# A nanobody against a bacterial TfoX C-terminal domain-containing protein

The target is a bacterial TfoX C-terminal domain-containing protein, and the sequence shown may be just one domain of it. The site combines helices with adjoining loops.

Target sequence: MKSASRVNQRPRGAAGSLTSLPNIGRVTADQLQKIGIATKQQFLERDPYEIFDELLKKVDPTLCQSALAGIIGASKGVRWHLVSKESAREFVKRYPRHVWGKR

Starting nanobody (VHH): QVQLQESGGGLVQPGGSLRLSCAASGFTISGARMSWVRQAPGEGREWVSFINEDDSYIYYADSVKGRFTIARDNVKNTLYLLMDSLKSDDTAVYYCAKSDVDEGGGLYYYWGQGTQVTVSS

Backbone model:
Amino acid sequence: MKSASRVNQRPRGAAGSLTSLPNIGRVTADQLQKIGIATKQQFLERDPYEIFDELLKKVDPTLCQSALAGIIGASKGVRWHLVSKESAREFVKRYPRHVWGKR
Amino acid sequence: QVQLQESGGGLVQPGGSLRLSCAASGFTISGARMSWVRQAPGEGREWVSFINEDDSYIYYADSVKGRFTIARDNVKNTLYLLMDSLKSDDTAVYYCAKSDVDEGGGLYYYWGQGTQVTVSS
Repeated sequence: MKSASRVNQRPRGAAGSLTSLPNIGRVTADQLQKIGIATKQQFLERDPYEIFDELLKKVDPTLCQSALAGIIGASKGVRWHLVSKESAREFVKRYPRHVWGKR
Repeated sequence: QVQLQESGGGLVQPGGSLRLSCAASGFTISGARMSWVRQAPGEGREWVSFINEDDSYIYYADSVKGRFTIARDNVKNTLYLLMDSLKSDDTAVYYCAKSDVDEGGGLYYYWGQGTQVTVSS
């Protein structure tokens, strides 16, 4: 069974859907739904750092810094590369027991 | 193309041991983010273990800590899950997975076909 999500700048879902956000593909949208976030509005109403922490704890403990940057970028309306370094540092400040792997 | 093939599952008694193997092709397992994920009947998928790119971070689910060990063999390009002290609650299909992020920021997984582990008295 293979599962993949490719982010494309072209519209991928209806307005208000999670996949209309940058960096958010089908896989990430499915993960967000597992923690009760089904819509763009629900996503934008929450602190994206808290969202990522909940995903780590309840859905996928292997999520990396790039995945965090995807969530933070989606919250800010920007591509994930633009927030990779800042978000990784900010996450450790908020969650000091967290340990990043090499990426 | 990335392929993952699990083996080593089977029927085992409680307290027994198994070693699962995941043969990788199409990429070098050294430097890859690799996981073992299981799915019991009627349940969702549960991450059992994960090893990051350089082995500096290794994750185990609380339910398996101290009993299971993830390891990679870079010579054979194979990921292992060593399972000791097996319990009936460990009964599940075990999947090997590789995770990655594409250039567009999309999270994706490659999954193997799974291998059945059944622990019954």

All structures are predicted, and each effect reflects a computed interface score, with nothing measured. Numbering is sequential along each chain and follows no antibody scheme.

On the target, helices supply V27, T28, Q31, S66, A67 and W80, while loops supply D60 to C64 and a tail that includes G101 and K102. Each mutant is made from, and compared with, the template, meaning the best design so far.

## CDR2 and CDR3

Q: What does Y57R, in CDR2, do to the starting nanobody?

A: The modelled interface deteriorates. Y57 only grazes target P61, V99 and G101, yet arginine leaves the binder without a reliable placement. Such light contacts offer little explanation.

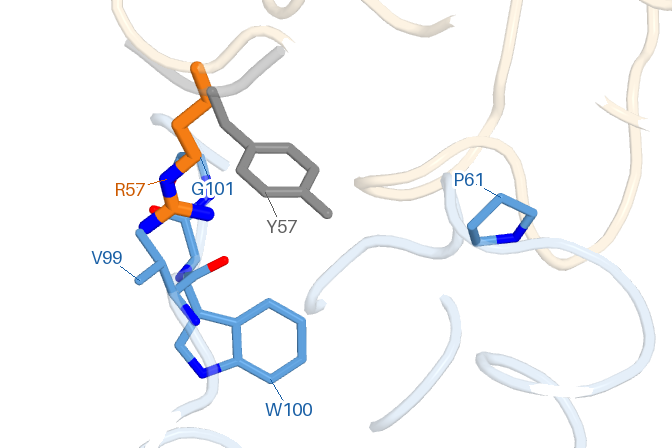
Y57R overlaid on the template's pose, with the old side chain gray, the new one orange, and target P61, V99, W100 and G101 blue. Dashes in these pictures mark polar contacts in a single prediction; the text follows the consensus of the predictions, so the two can differ.

Q: How does L107H, in CDR3, compare?

A: It is far superior by the score and becomes the template. Leucine rests against target V27, whereas histidine sits against L63 and C64 and hydrogen-bonds to the C64 backbone. A ring that both packs and bonds plausibly suits this loop.

The binder also shifts. Its S56 gains a hydrogen bond to the target's K102 backbone, its V101 moves from target S66 to C64, its Y109 exchanges packing with target V27 for a bond to T62, and its E53 stops packing against target K102.

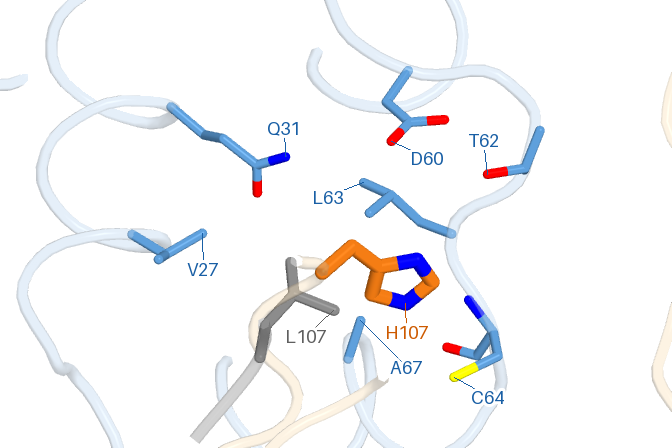
L107H among target V27, T62, L63 and C64.

## Along CDR3

Q: With H107 in place, what follows from G105S?

A: The modelled interface deteriorates sharply. G105 lies lightly against target S66 and A67, and the serine mutant has no dependable pose. There may be no room for a side chain beside this helix.

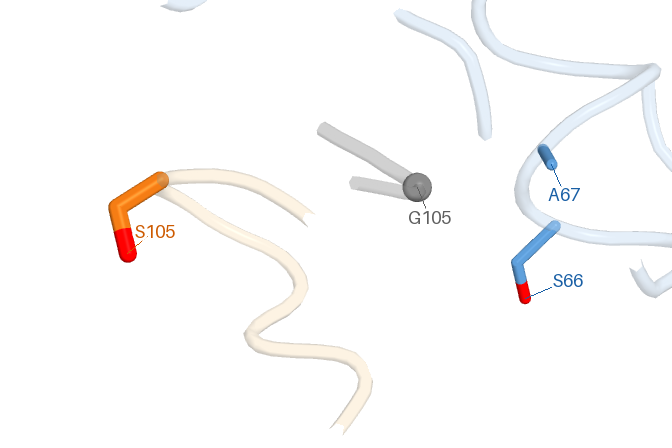
G105S overlaid on the template's pose, beside target S66 and A67.

Q: And G105I, at the same position?

A: By the score, it is far inferior. The binder shifts, and isoleucine finds no lasting contact to replace glycine's approach to target S66 and A67. Both replacements suggest a need for glycine's small size or backbone freedom.

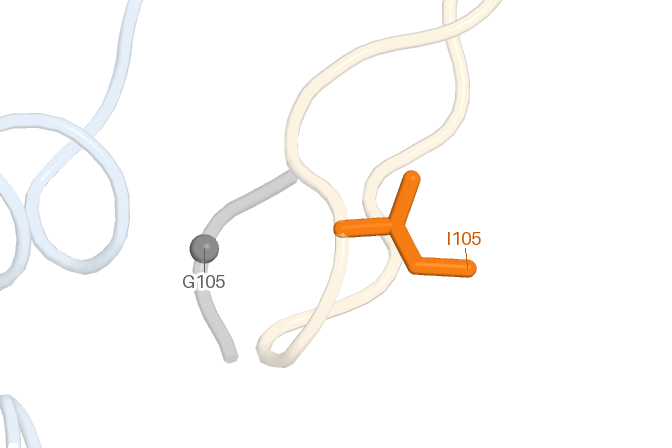
G105I with the old binder overlaid on the new pose, and no target residue near enough to draw.

Q: What is the effect of E103Y?

A: A large deterioration of the modelled interface follows. Both residues hydrogen-bond to target W80 through their backbone, so the contacts do not explain the difference.

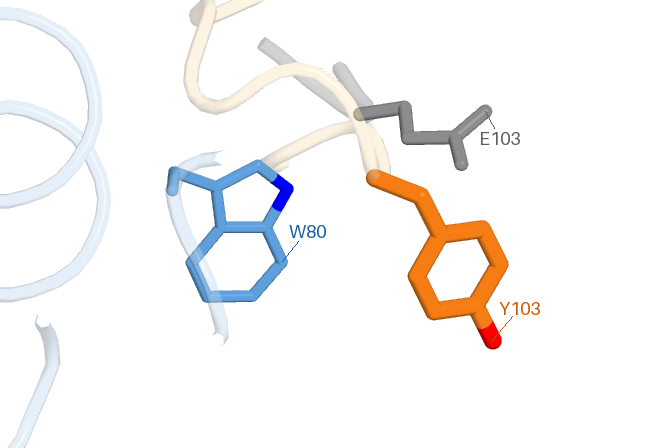
E103Y beside target W80.

Q: How does H107N fare?

A: This mutant is inferior by the score. Asparagine hydrogen-bonds to target D60 and T62 but gives up histidine's packing against L63 and C64 and its bond to the C64 backbone. Polar contacts alone apparently cannot substitute for the ring's fit.

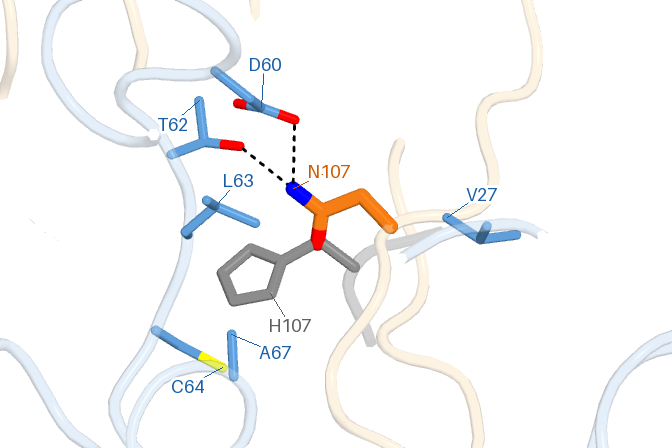
H107N among target D60, T62, L63 and C64.

Q: What happens with G106Y?

A: The modelled interface worsens greatly. Glycine just brushes target V27 and T28, and with tyrosine the binder's placement is uncertain. The large ring may crowd that helix.

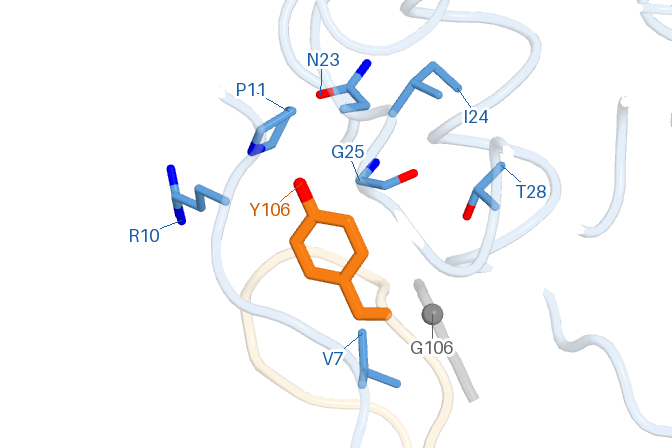
G106Y near target N23, I24, G25 and T28.

Q: What about the aliphatic replacement G106I?

A: It too is far inferior by the score. Glycine's light contact with target V27 and T28 again gives way to an unreliable pose. Bulk of either kind seems unwelcome here, though small replacements are untested.

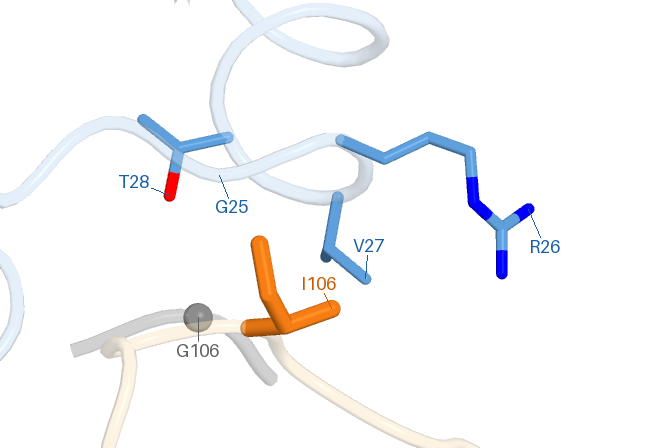
G106I overlaid on the template's pose, near target G25, R26, V27 and T28.

Q: Where does Y109W stand?

A: The score puts it far below the template. Tyrosine hydrogen-bonds to target D60 and T62, while the tryptophan mutant cannot be placed with confidence. The missing hydroxyl or the larger ring could be responsible.

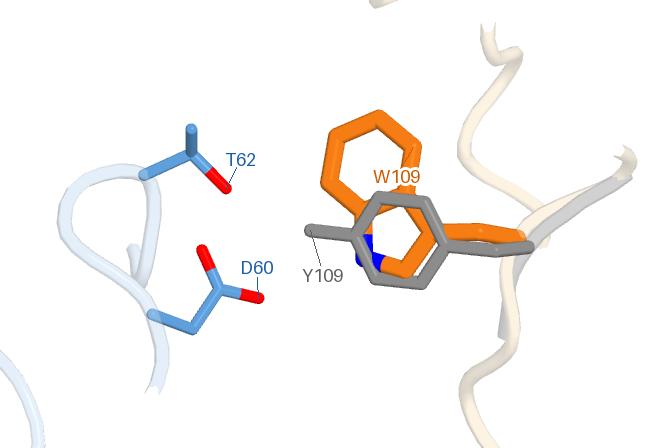
Y109W overlaid on the template's pose, beside target D60 and T62.

Q: What comes of Y108F, which removes a hydroxyl?

A: The modelled interface deteriorates. Tyrosine leans on target V27, but phenylalanine only skims V7 and V27. The pose shifts, costing binder V101 its packing with target C64 and binder Y109 its bond to target T62, which may contribute.

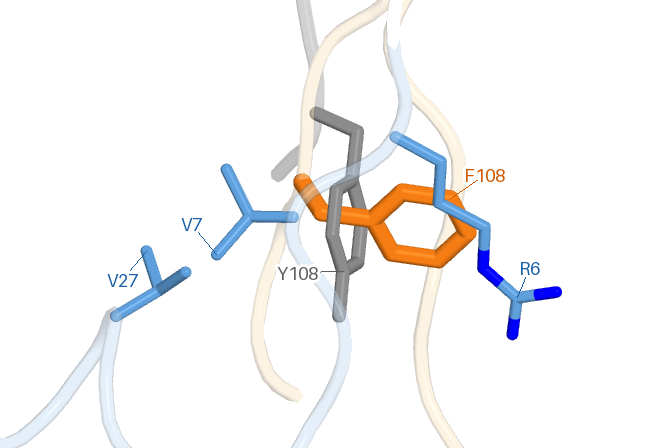
Y108F near target R6, V7 and V27.

## CDR2 and CDR1

Q: How does Y59M, in CDR2, affect the design?

A: The mutant is markedly inferior by the score. Y59 lies against target P61, and methionine yields no trustworthy pose. Aromatic faces pair well with proline rings, a fit that a flexible chain probably cannot reproduce.

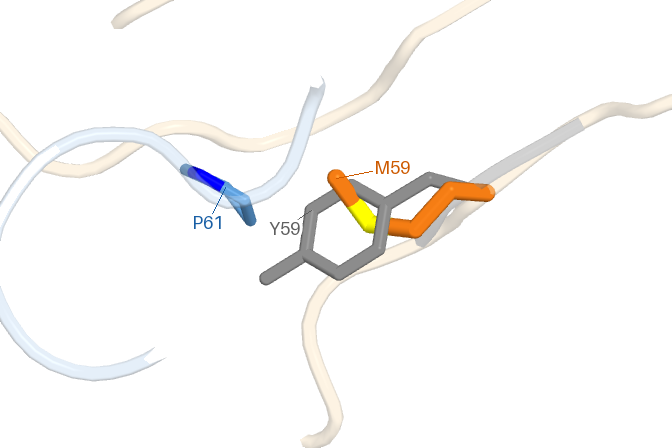
Y59M overlaid on the template's pose, beside target P61.

Q: What does the neighbouring replacement I58T do?

A: It makes the modelled interface worse. Neither residue touches the target consistently, so any cause is presumably indirect, perhaps in how CDR2 is supported.

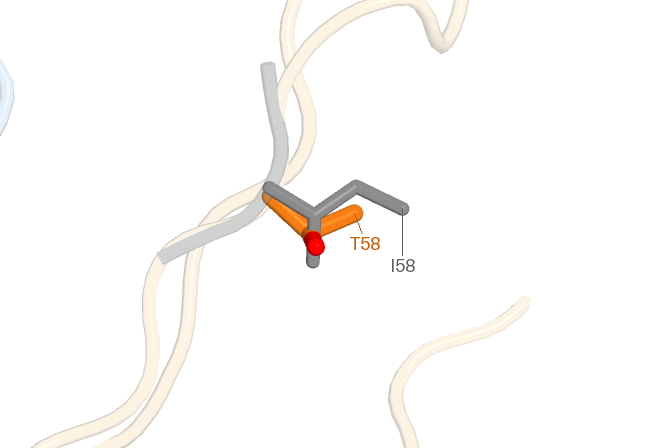
I58T, with no target residue close enough to show.

Q: What is the result of R33S, in CDR1?

A: The modelled interface deteriorates severely. Arginine hydrogen-bonds to the backbone of target T62, and with serine no clear pose emerges. Serine is probably too short to reach that backbone.

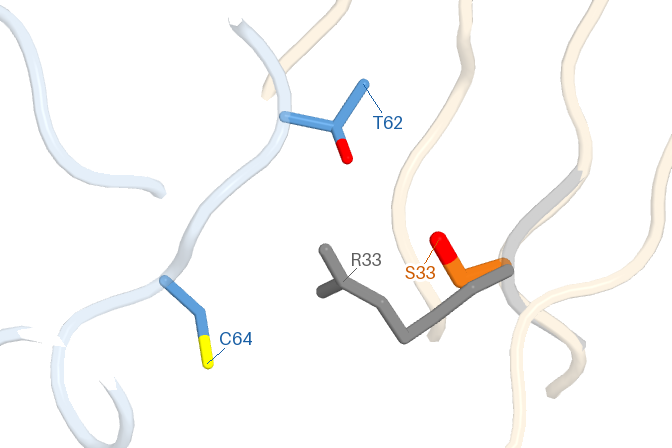
R33S overlaid on the template's pose, near target T62 and C64.

## Around the target's central loop and nearby helices

Q: Back in CDR3, how does Y108S compare?

A: The modelled interface improves greatly, and the template now carries L107H+Y108S. Serine gives up tyrosine's packing with target V27 and has no persistent contact of its own. Elsewhere, binder Y57 settles against target G101, and the backbone of binder G105 hydrogen-bonds to target S66 and the A67 backbone.

Binder S56 and Y109 lose their bonds to target K102 and T62 respectively, and binder V101 leaves target C64. Since phenylalanine does not help at position 108, removing the ring may be what lets CDR3 seat against the helix.

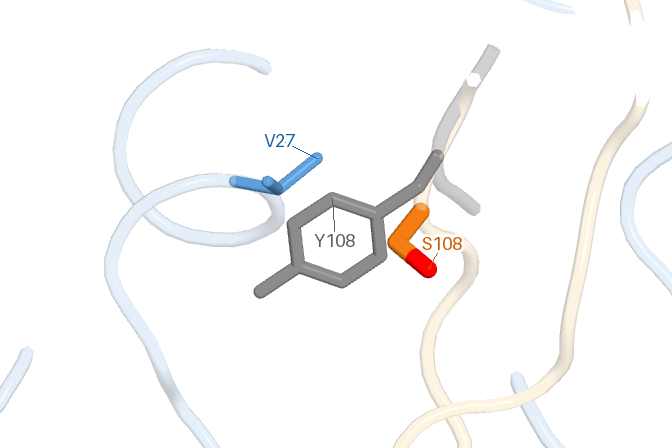
Y108S beside target V27.

Q: On this template, what does F50W do in CDR2?

A: It is far inferior by the score. Phenylalanine packs against target T62. Tryptophan keeps that contact, adds packing with P61 and bonds to the P61 backbone, so the contacts leave the decline unexplained.

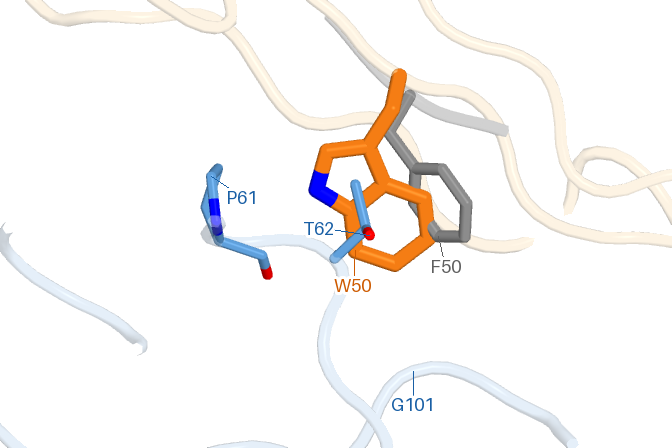
F50W near target P61, T62 and G101.

Q: How does H107K, in CDR3, turn out?

A: The modelled interface deteriorates steeply. Histidine's packing with target L63 and C64 and its bond to the C64 backbone give way to an uncertain pose. As with asparagine, the missing ring is a likely cause.

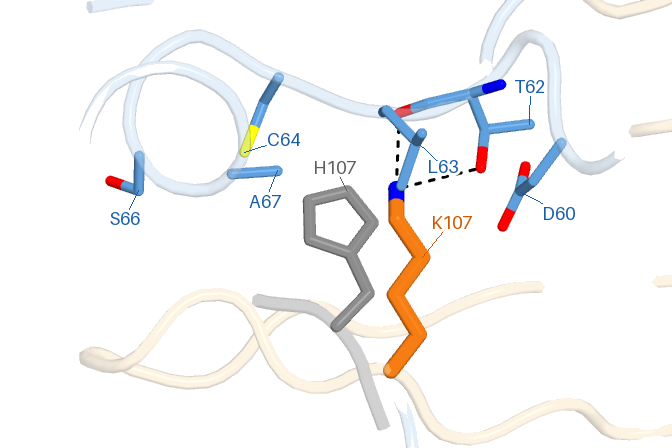
H107K among target D60, T62, L63 and C64.

Q: What follows from S35Y, in CDR1?

A: By the score, the mutant is much inferior. Serine scarcely reaches target T62, whereas tyrosine packs against it and hydrogen-bonds to it. Binder W47 also gains a bond to the target's V59 backbone, and binder V101 meets target S66 and W80.

However, W47 loses its packing with target T62, and binder H107 and Y109 lose their bonds to target C64 and Q31 respectively. The added bulk appears to displace more valuable contacts than it creates.

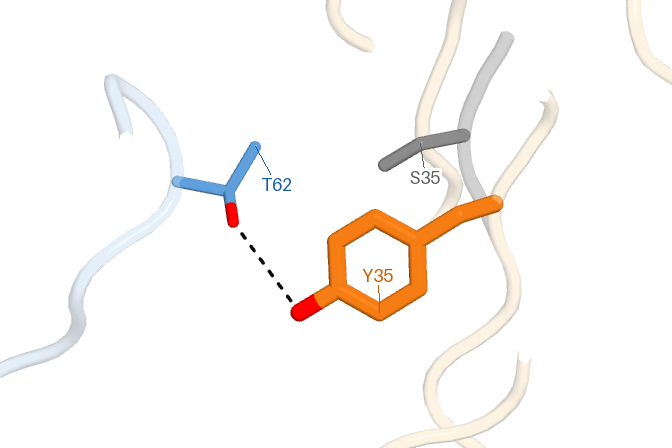
S35Y beside target T62.

## CDR2 and the target's tail

Q: What is the effect of D54S?

A: The modelled interface is essentially unchanged, and the template keeps D54. Both residues only graze target K102. The starting design's salt bridge to K102 is already absent from the template, so the charge probably matters little.

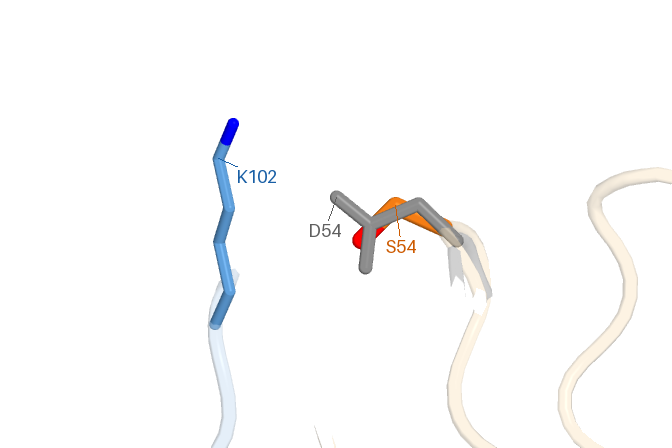
D54S beside target K102.

Q: How does E53D, which shortens an acidic side chain, fare?

A: It is about level by the score and is not carried forward. Glutamate brushes target K102, while aspartate forms a salt bridge with target R103, and binder R33 gains a bond to the R103 backbone. Such contacts at an exposed chain end may be worth little.

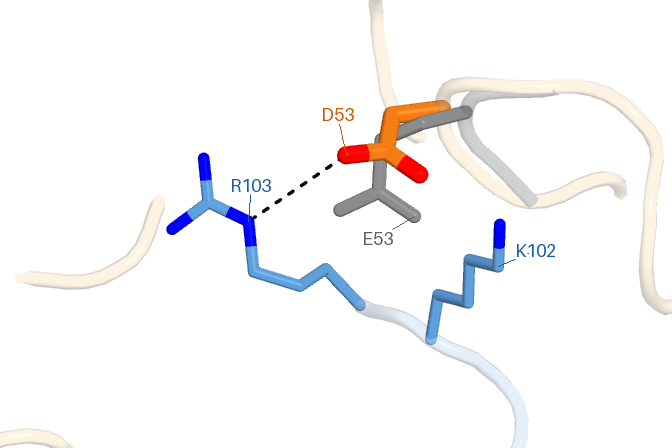
E53D near target K102 and R103.

## The whole interface

The best design is L107H+Y108S. It is far superior to the start by the score, and its interface is predicted with confidence.

Final sequence: QVQLQESGGGLVQPGGSLRLSCAASGFTISGARMSWVRQAPGEGREWVSFINEDDSYIYYADSVKGRFTIARDNVKNTLYLLMDSLKSDDTAVYYCAKSDVDEGGGHSYYWGQGTQVTVSS

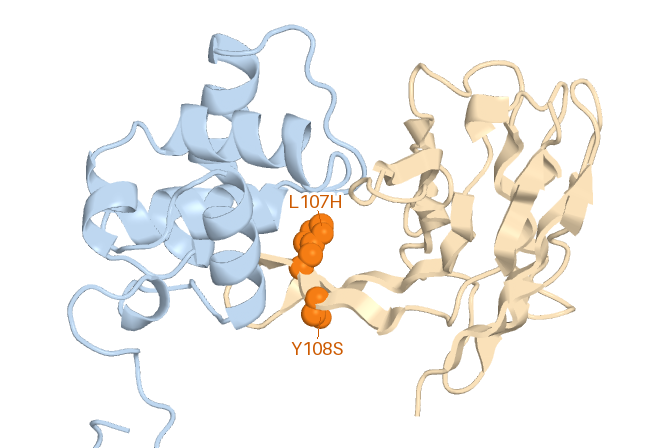
The final complex, with the target pale blue, the binder pale orange and the L107H+Y108S side chains as orange spheres.

The predictions favor a binder that surrounds the target's D60 to C64 loop with rings and hydrogen bonds. Aromatic W47, F50 and Y59 of the binder cover target D60 to T62, and the long R33 reaches the T62 backbone. Histidine at binder position 107 combines packing with a bond to the target's C64 backbone, while tyrosine at 109 bonds to target Q31 and D60.

Elsewhere in the binder, they favor glycine at 105 and 106 and a small serine at 108, along with keeping Y57, I58 and E103, whose side-chain roles are less clear. The replacements tried at 53 and 54 make little predicted difference. The predictions disfavor added bulk at 35, 50, 105, 106 and 109, even where a larger side chain makes new contacts.